# Side-chain substitutions in a minibinder against a Hydrogenobaculum phage protein

The binder covers a largely helical, hydrophobic surface, bordered by strands, loops and charged side chains, on a phage protein from unclassified Hydrogenobaculum. The starting design is an 85-residue minibinder with three helices. All structures and binding effects described here are computed estimates that experiments would have to confirm.

Target sequence: MEKLELPKDIKDKILATCVNKVLCLEAMKYVYLVKKDDGTLDVAEEFDNIDYHALWFVVLSVVNKARRLLRGESIEDI

Starting binder sequence: PSAVEKIIAVLEGVMEHYEEAVKNGATKKELRKAGRKKVKEIILSFINLLITTKDEKEKEQVAKLYGIFTVLAGIAAEESKKANQ

Predicted structure:
């Protein structure tokens, strides 16, 4: 597998929207793209030992914020 | 559907999957393996949306949500690591 970087414009956009840029940069170190042998892209992530119950709460929080965006709130408010 | 609606559908699917796995008696080991697979699925969905979404406002919304997800997931991963020590 070949390790690939996220496109620069995408990394820049993620960082531009991030309130705590240091935490965002650290979190992005755990995520990278790999090219599989069949040519498709995959994500290799190193979030070791994530508890699926804890992930459920993370996902719920993000869904709630996403629904606030759908209701008209700005990205600065969430 | 909008990019935000697309990512909500992915995220709600992950929540339903967890709830169903617990209901069906998944072991701790099975949940850990499934959770890592679902984290990858979420990240791929975000990245695909960031690459393919043309509307700049929608791109910013997805980018914001992705940043929030990765920060919170990192915190959750650290807390899970401590609980297993």
């Amino acid at each position: 597998m070949e390790k690939l970087e996220l496109p620069k414009d995408i990394k820049d956009k993620i960082l531009a929207t991030c309130v705590n840029k240091v935490l965002c940069l650290e979190a992005m170190k755990y995520v990278y793209l790999v090219k599989k042998d069949d040519g498709t892209l995959d994500v290799a992530e190193e979030f070791d030992n994530i508890d699926y119950h804890a992930l459920w709460f993370v996902v719920l929080s993000v869904v709630n914020k996403a629904r606030r965006l759908l209701r008209g709130e700005s990205i600065e408010d969430i | 559907p909008s990019a935000v609606e697309k990512i909500i559908a992915v995220l709600e699917g992950v929540m339903e999957h967890y709830e169903e796995a617990v209901k069906n008696g998944a072991t701790k080991k099975e949940l850990r393996k499934a959770g890592r697979k679902k984290v990858k699925e979420i990240i791929l969905s975000f990245i695909n949306l960031l690459i393919t979404t043309k509307d700049e406002k929608e791109k910013e919304q997805v980018a914001k949500l992705y940043g929030i997800f990765t920060v919170l997931a990192g915190i959750a991963a650290e807390e899970s690591k401590k609980a297993n020590q």

Each candidate is made from the running best, initially the starting design, and compared with it. Its substitutions carry forward only if it improves on that design. Residues belong to the binder unless identified as the target's.

## 1. Candidate V39I, L65V, V71H

V39I, L65V and V71H together give a poorer predicted binder. Ile39 in helix 2 keeps valine's contacts. In helix 3, Leu65 lies against target Val62, Lys65, Ala66 and Leu69, whereas the shorter valine reaches only Ala66. His71 keeps target Leu23 but loses Cys24. Reduced hydrophobic coverage at position 65 is a plausible cause, though it is not isolated.

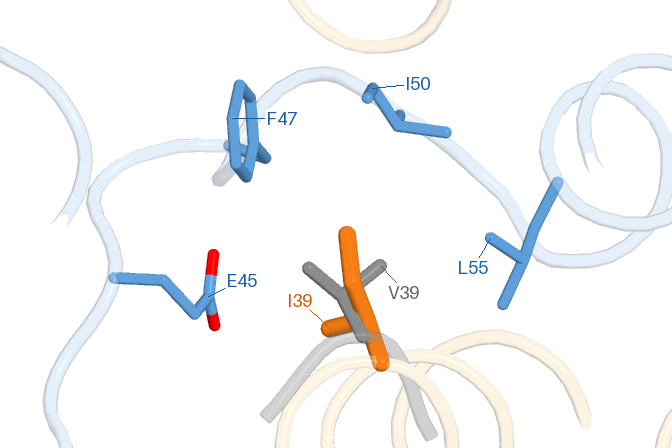
V39I beside target Glu45, Phe47, Ile50 and Leu55, with the old side chain in gray, the new one in orange and target residues in blue. Dashes in these pictures mark polar contacts in a single prediction; the discussion ignores those that don't recur across predictions.

## 2. Candidate G13S, H17N

With G13S and H17N in helix 1, predicted binding is about the same. Neither glycine nor serine at position 13 touches the target consistently. Asn17 retains histidine's hydrogen bond and packing with target Tyr52, suggesting that a smaller polar side chain can fill this role.

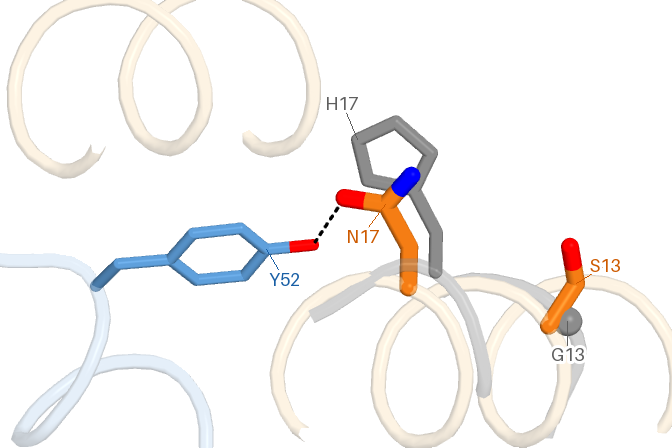
H17N and G13S, shown with target Tyr52.

## 3. Candidate A34L, Q61N, A76H

The candidate carrying A34L, Q61N and A76H is a poorer predicted binder. Leu34 stays against target Tyr52, while Asn61 keeps target Leu69 but loses Ile75. In helix 3, Ala76 only grazes the target, whereas histidine presses against its Ile50, Ala54 and Val58. A bulky polar ring may suit this nonpolar patch badly. Lys64 also loses a hydrogen bond to the backbone of target Thr17, so the cause is uncertain.

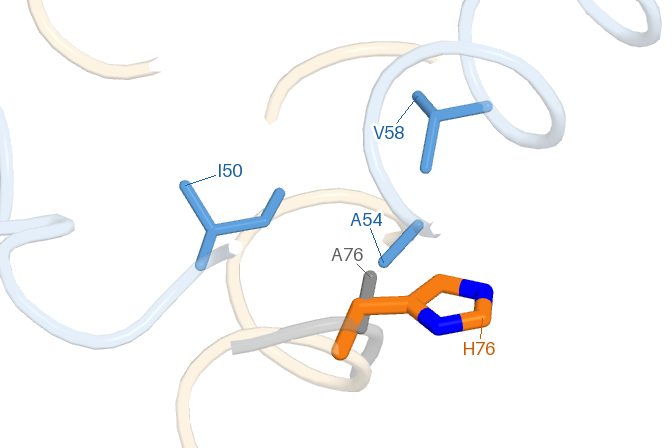
A76H beside target Ile50, Ala54 and Val58.

## 4. Candidate E5T, L31F, I47V

E5T, L31F and I47V leave predicted binding essentially unchanged. Thr5 largely gives up glutamate's contact with target Leu70. In helix 2, Phe31 still meets target Tyr52 and Val47 still meets target Leu6, so both sites appear to tolerate a change in hydrophobic size.

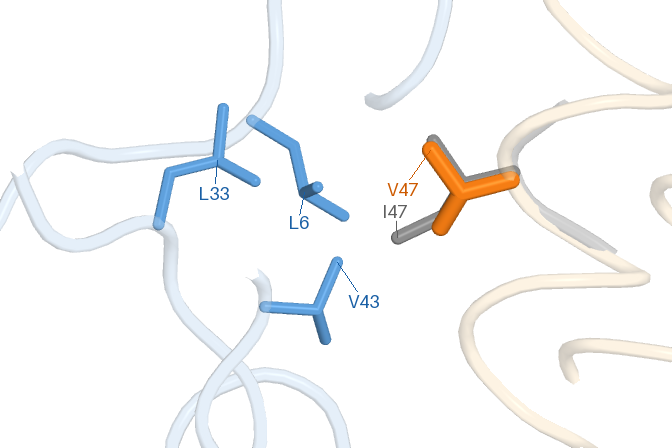
I47V with target Leu6, Leu33 and Val43.

## 5. Candidate I8M, R36N

Combining I8M with R36N yields a comparable predicted binder. Methionine, also nonpolar, preserves Ile8's contacts with target Ala66, Arg67 and Leu70. Arg36 only brushes target Glu45, while Asn36 hydrogen-bonds to the backbone of target Asp48, with no evident net benefit.

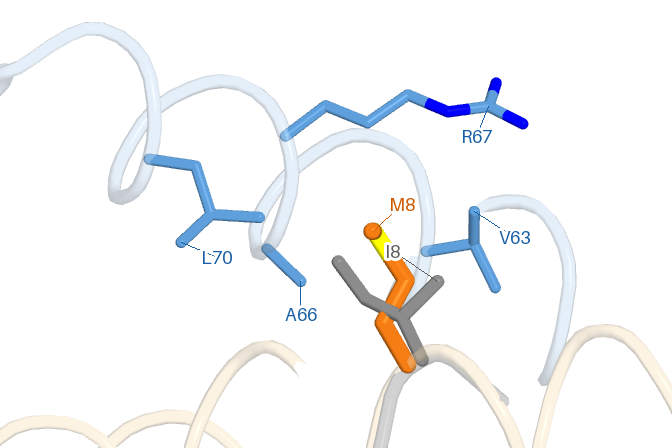
I8M against target Val63, Ala66, Arg67 and Leu70.

## 6. Candidate I43V, V71I

After I43V and V71I, the design is neither a better nor a poorer predicted binder. Ile43 in helix 2 touches target Val31, Val43, Glu45 and Phe47, and valine exchanges all of these for Leu33. Ile71 keeps target Leu23 but loses Cys24. These particular contacts appear replaceable.

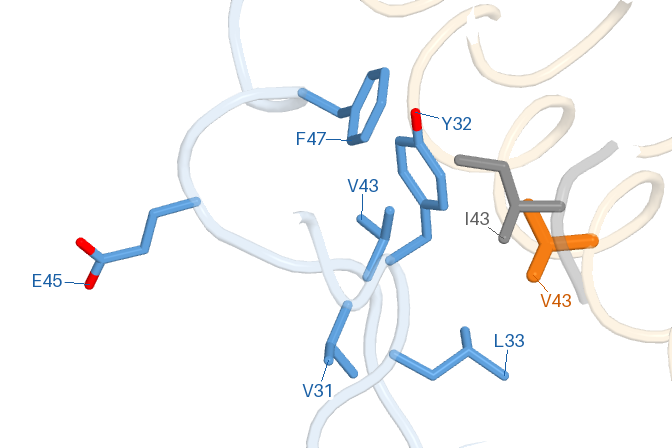
I43V with target Val31, Tyr32, Leu33, Val43, Glu45 and Phe47.

## 7. Candidate E5S, V39Y, T70F

E5S, V39Y and T70F make little difference to predicted binding. Ser5 scarcely reaches target Leu70, and Tyr39 trades target Phe47 for Ile50. Thr70 in helix 3 makes only marginal contact, whereas phenylalanine rests on target Ala27, Met28 and Val31. Any gain there may be offset elsewhere, since Ile43 also loses target Glu45 and Phe47.

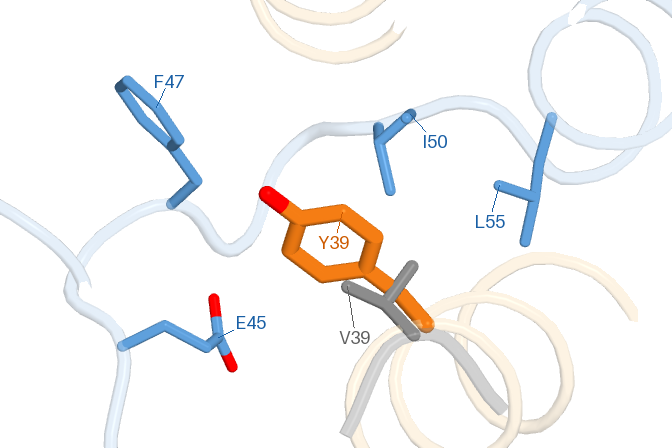
V39Y beside target Glu45, Phe47, Ile50 and Leu55.

## 8. Candidate E16K, V39T, N48E

The substitutions E16K, V39T and N48E produce a similar predicted binder. Positions 16 and 48 have no consistent target contact before or after, which may explain why their charge changes are tolerated. The more polar Thr39 keeps target Phe47 while losing Glu45 and Leu55.

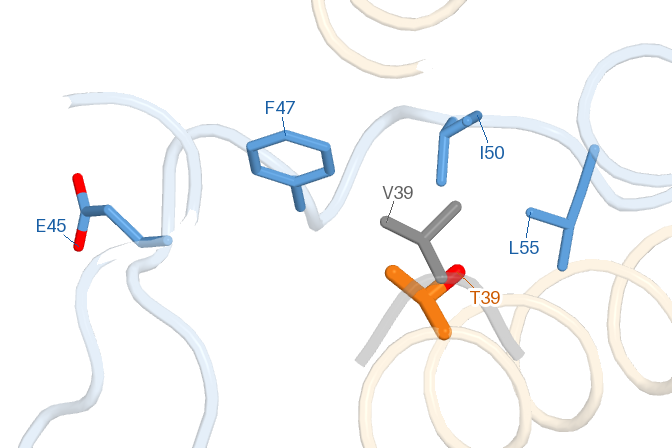
V39T beside target Glu45, Phe47, Ile50 and Leu55.

## 9. Candidate I47T, L65V, Y66L

A poorer predicted binder results from I47T, L65V and Y66L. Polar Thr47 largely withdraws from target Leu6, while Leu66 preserves tyrosine's contact with target Ile14. Val65 again touches only target Ala66. Both candidates containing L65V fare worse, suggesting that leucine's reach matters, although each includes other changes.

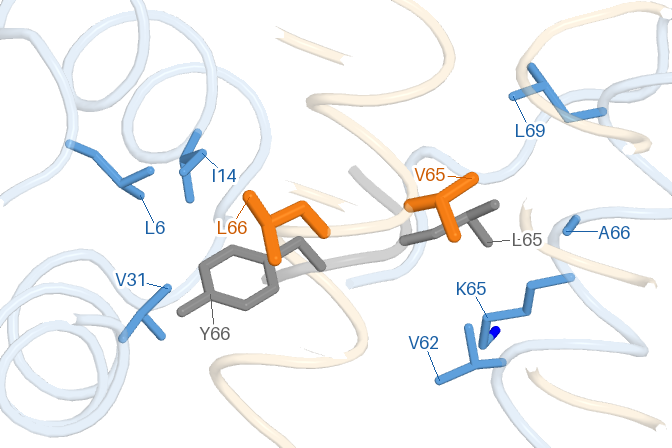
L65V and Y66L with target Leu6, Ile14, Val31, Val62, Lys65, Ala66 and Leu69.

## 10. Candidate E12I, E56N

E12I with E56N is a poorer predicted binder. Glu12 in helix 1 forms a salt bridge with target Arg67 and lies against Val63, but isoleucine hardly reaches either. Asn56 in helix 3 loses glutamate's salt bridge with target Lys13. Removing acidic partners from these basic residues probably accounts for the decline, though their shares cannot be separated.

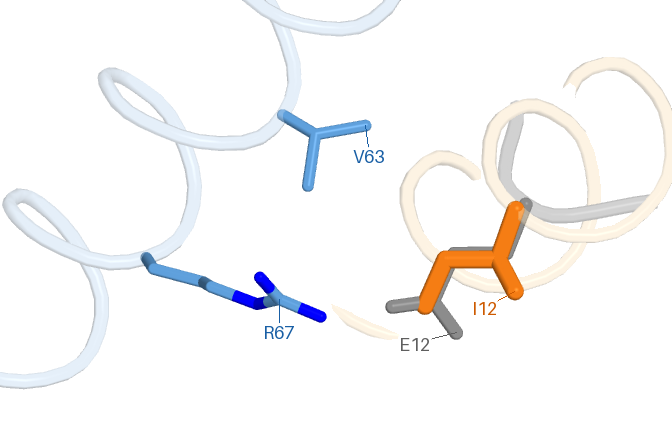
E12I beside target Val63 and Arg67.

## 11. Candidate V71Y, A73L

Predicted binding holds roughly level with V71Y and A73L. Tyr71 keeps target Leu23 and exchanges Cys24 for Asn20. Leu73 adds target Ile50 to alanine's contact with Phe47. Ile43 meanwhile loses target Glu45 and Phe47, so the added bulk may simply redistribute packing.

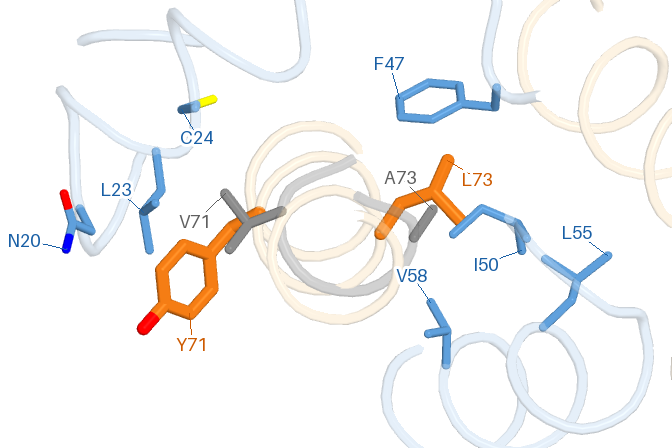
V71Y and A73L with target Asn20, Leu23, Cys24, Phe47, Ile50, Leu55 and Val58.

## 12. Candidate G35A, T70I

G35A and T70I give a far better predicted binder, which becomes the running best. Gly35 in helix 2 barely reaches the target, whereas alanine's methyl group meets target Tyr52. Alanine also generally stabilizes a helix relative to glycine. Ile70 replaces a marginally engaged polar threonine with a nonpolar side chain against target Ala27 and Met28.

Both changes plausibly fill gaps, and neither can take sole credit. Phe70 reached the same patch in candidate 7 without a net gain, so contact there does not guarantee improvement.

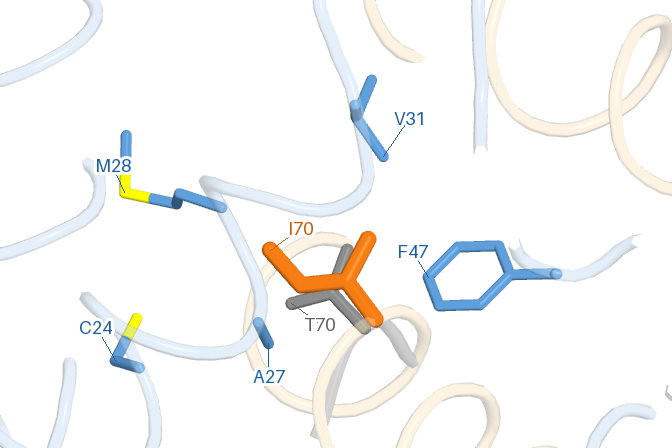
T70I with target Cys24, Ala27, Met28, Val31 and Phe47.

## 13. Candidate Q61R, Y66N

Introducing Q61R and Y66N in helix 3 makes a poorer predicted binder. Arg61 keeps target Leu69, adds a hydrogen bond to its backbone and reaches Ile75. Asn66, however, loses tyrosine's contact with target Ile14. Uncovering that hydrophobic side chain may outweigh the new interactions.

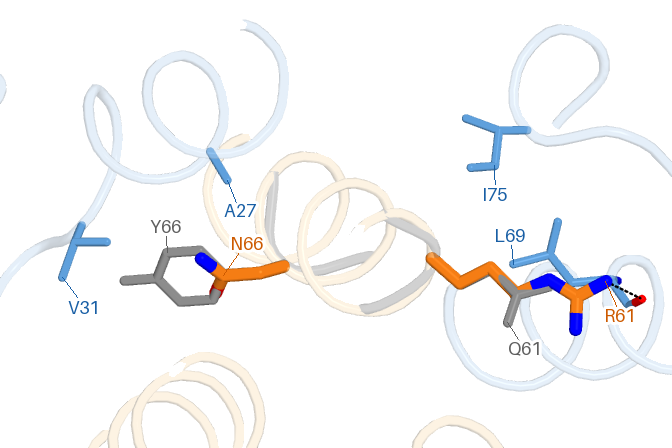
Q61R and Y66N with target Ala27, Val31, Leu69 and Ile75, the old binder being laid onto the new pose.

## 14. Candidate I47V, G74A

I47V and G74A bring no appreciable change in predicted binding. Val47 maintains isoleucine's contacts with target Leu6 and Leu33, consistent with candidate 4. Gly74 only grazes target Phe47, while alanine touches target Ala27 and Tyr30. Replacing a helical glycine thus need not bring a gain.

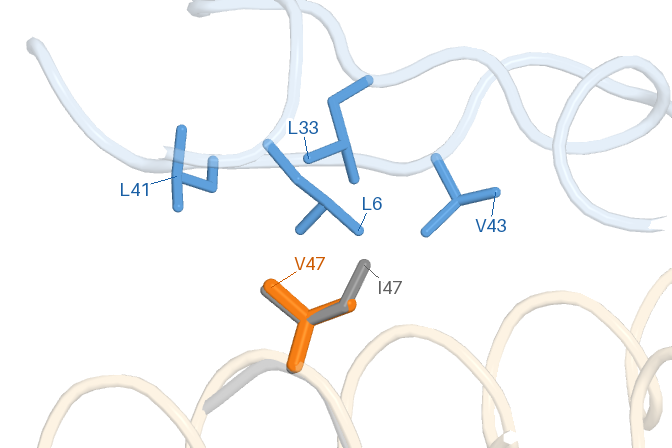
I47V with target Leu6, Leu33, Leu41 and Val43.

## 15. Candidate V39F, I68W, V71S

With V39F, I68W and V71S, the design is a far poorer predicted binder. Phe39 keeps valine's partners. Trp68 retains target Lys65 and Ile78, adds Val19 and hydrogen-bonds to the Ile78 backbone. Ser71 loses target Cys24, Ile70 loses target Met28, and Ile43 loses target Glu45 and Phe47. The large rings may disturb neighboring packing, but similar losses are tolerated in other candidates, so contacts alone do not explain the size of the decline.

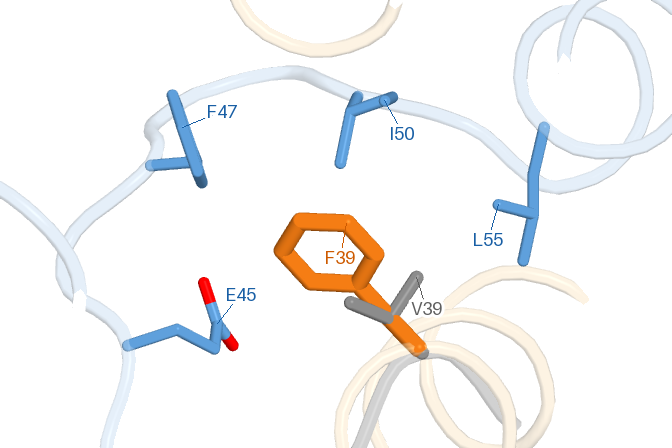
V39F beside target Glu45, Phe47, Ile50 and Leu55.

## 16. Candidate L44K, I51K, E60D

The combination of L44K, I51K and E60D is a better predicted binder and becomes the running best. Leu44 in helix 2 lies against target Asp42 and Val43. Lysine keeps Val43 and forms a salt bridge with Asp42. Lys51 rests on target Ile10, which isoleucine only brushes in the preceding running best. Asp60 in helix 3 turns glutamate's simple contact with target Lys13 into a salt bridge, and Arg36 gains one with target Asp48. Improved charge pairing is a likely explanation for the joint effect.

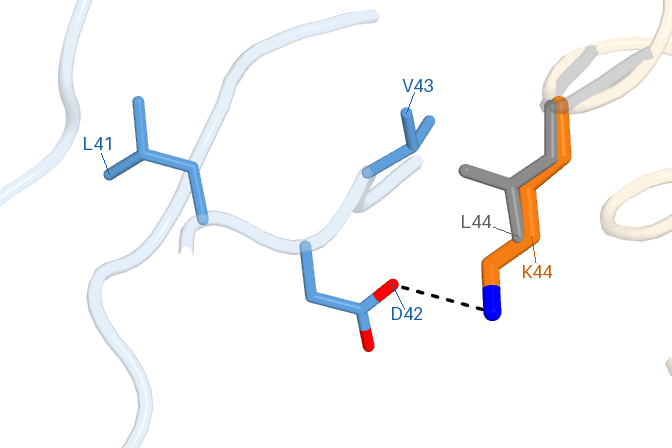
L44K with target Leu41, Asp42 and Val43.

## 17. Candidate L31Y, K38N

L31Y and K38N result in an equivalent predicted binder. Tyr31 stays against target Tyr52, and Asn38 forms a hydrogen bond with this residue, which lysine hardly touches. Val14 and His17 lose their own hydrogen bonds to it, suggesting an exchange of partners with no net gain.

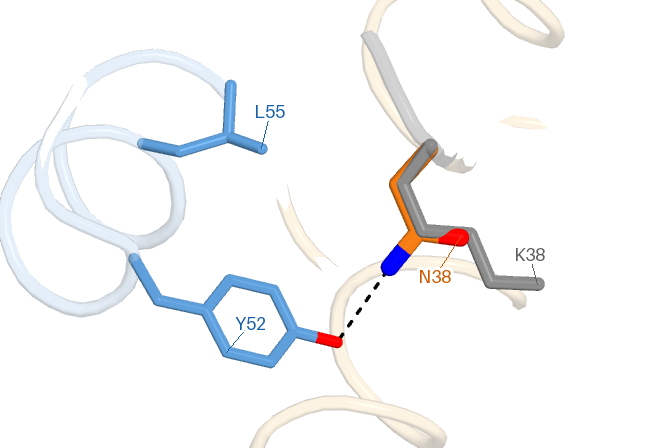
K38N beside target Tyr52 and Leu55.

## 18. Candidate D55S, A73V

D55S and A73V yield a better predicted binder, and both carry forward. Loop position 55 has no consistent target contact with either side chain. Val73 in helix 3 keeps alanine's contact with target Phe47 and adds Val31. Arg36 gains a salt bridge with target Asp42 as Lys40 loses one. Valine may fit this hydrophobic site more closely than alanine or the leucine of candidate 11, although an indirect effect of D55S remains possible.

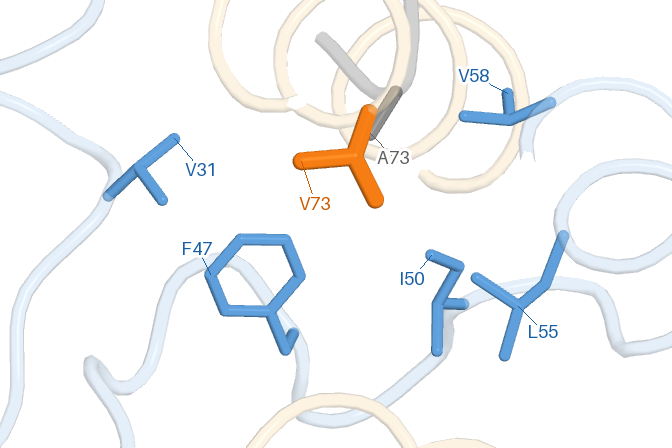
A73V with target Val31, Phe47, Ile50, Leu55 and Val58.

## The resulting design

Candidate 18 is the best overall and a far better predicted binder than the starting design, with a confidently modelled interface. It carries G35A, L44K, I51K, D55S, E60D, T70I and A73V. In this model, Lys44 rests on target Leu33 and Leu41, and Arg36 supplies the salt bridge to target Asp42.

Final binder sequence: PSAVEKIIAVLEGVMEHYEEAVKNGATKKELRKAARKKVKEIIKSFINLLKTTKSEKEKDQVAKLYGIFIVLVGIAAEESKKANQ

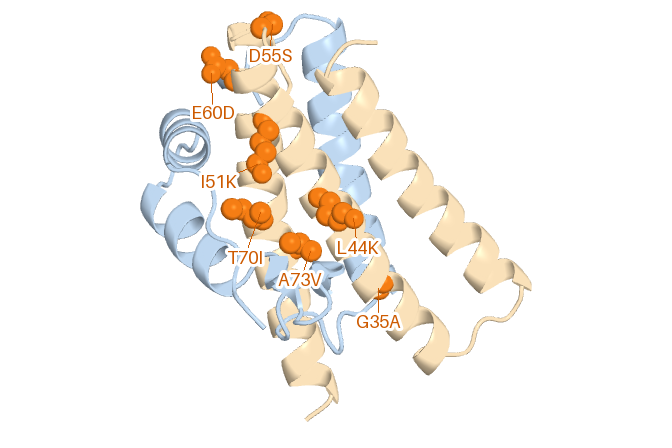
The whole final complex, with the target in pale blue, the binder in pale orange and side chains that differ from the start as orange spheres.

## What the predictions favor

The predictions favor broad hydrophobic coverage of the target's helices. Ile8, Leu11, Met15, Leu65 and Phe69 cover the face running from target Trp56 to Leu70, although only positions 8 and 65 among these are varied. Position 65 appears to need leucine's reach, and position 66 a large side chain against target Ile14. Modest nonpolar additions feature in the improved designs: Ala35 against target Tyr52, and Ile70 and Val73 against the patch formed by target Ala27, Val31 and Phe47.

Around this core, the models favor complementary charges. Acidic residues at positions 12, 56 and 60 pair with target Arg67 and Lys13, while basic residues at 36 and 44 suit the region around target Asp42 and Asp48. Positions 17, 31, 39 and 47 tolerate some variation.

The changes to avoid, each inferred from combined substitutions, are shortening Leu65, placing a small polar residue at 66, and removing the acids at 12 and 56. Histidine at 76 and the combination of Phe39, Trp68 and Ser71 also warrant caution, since their added contacts accompany poorer predicted binding.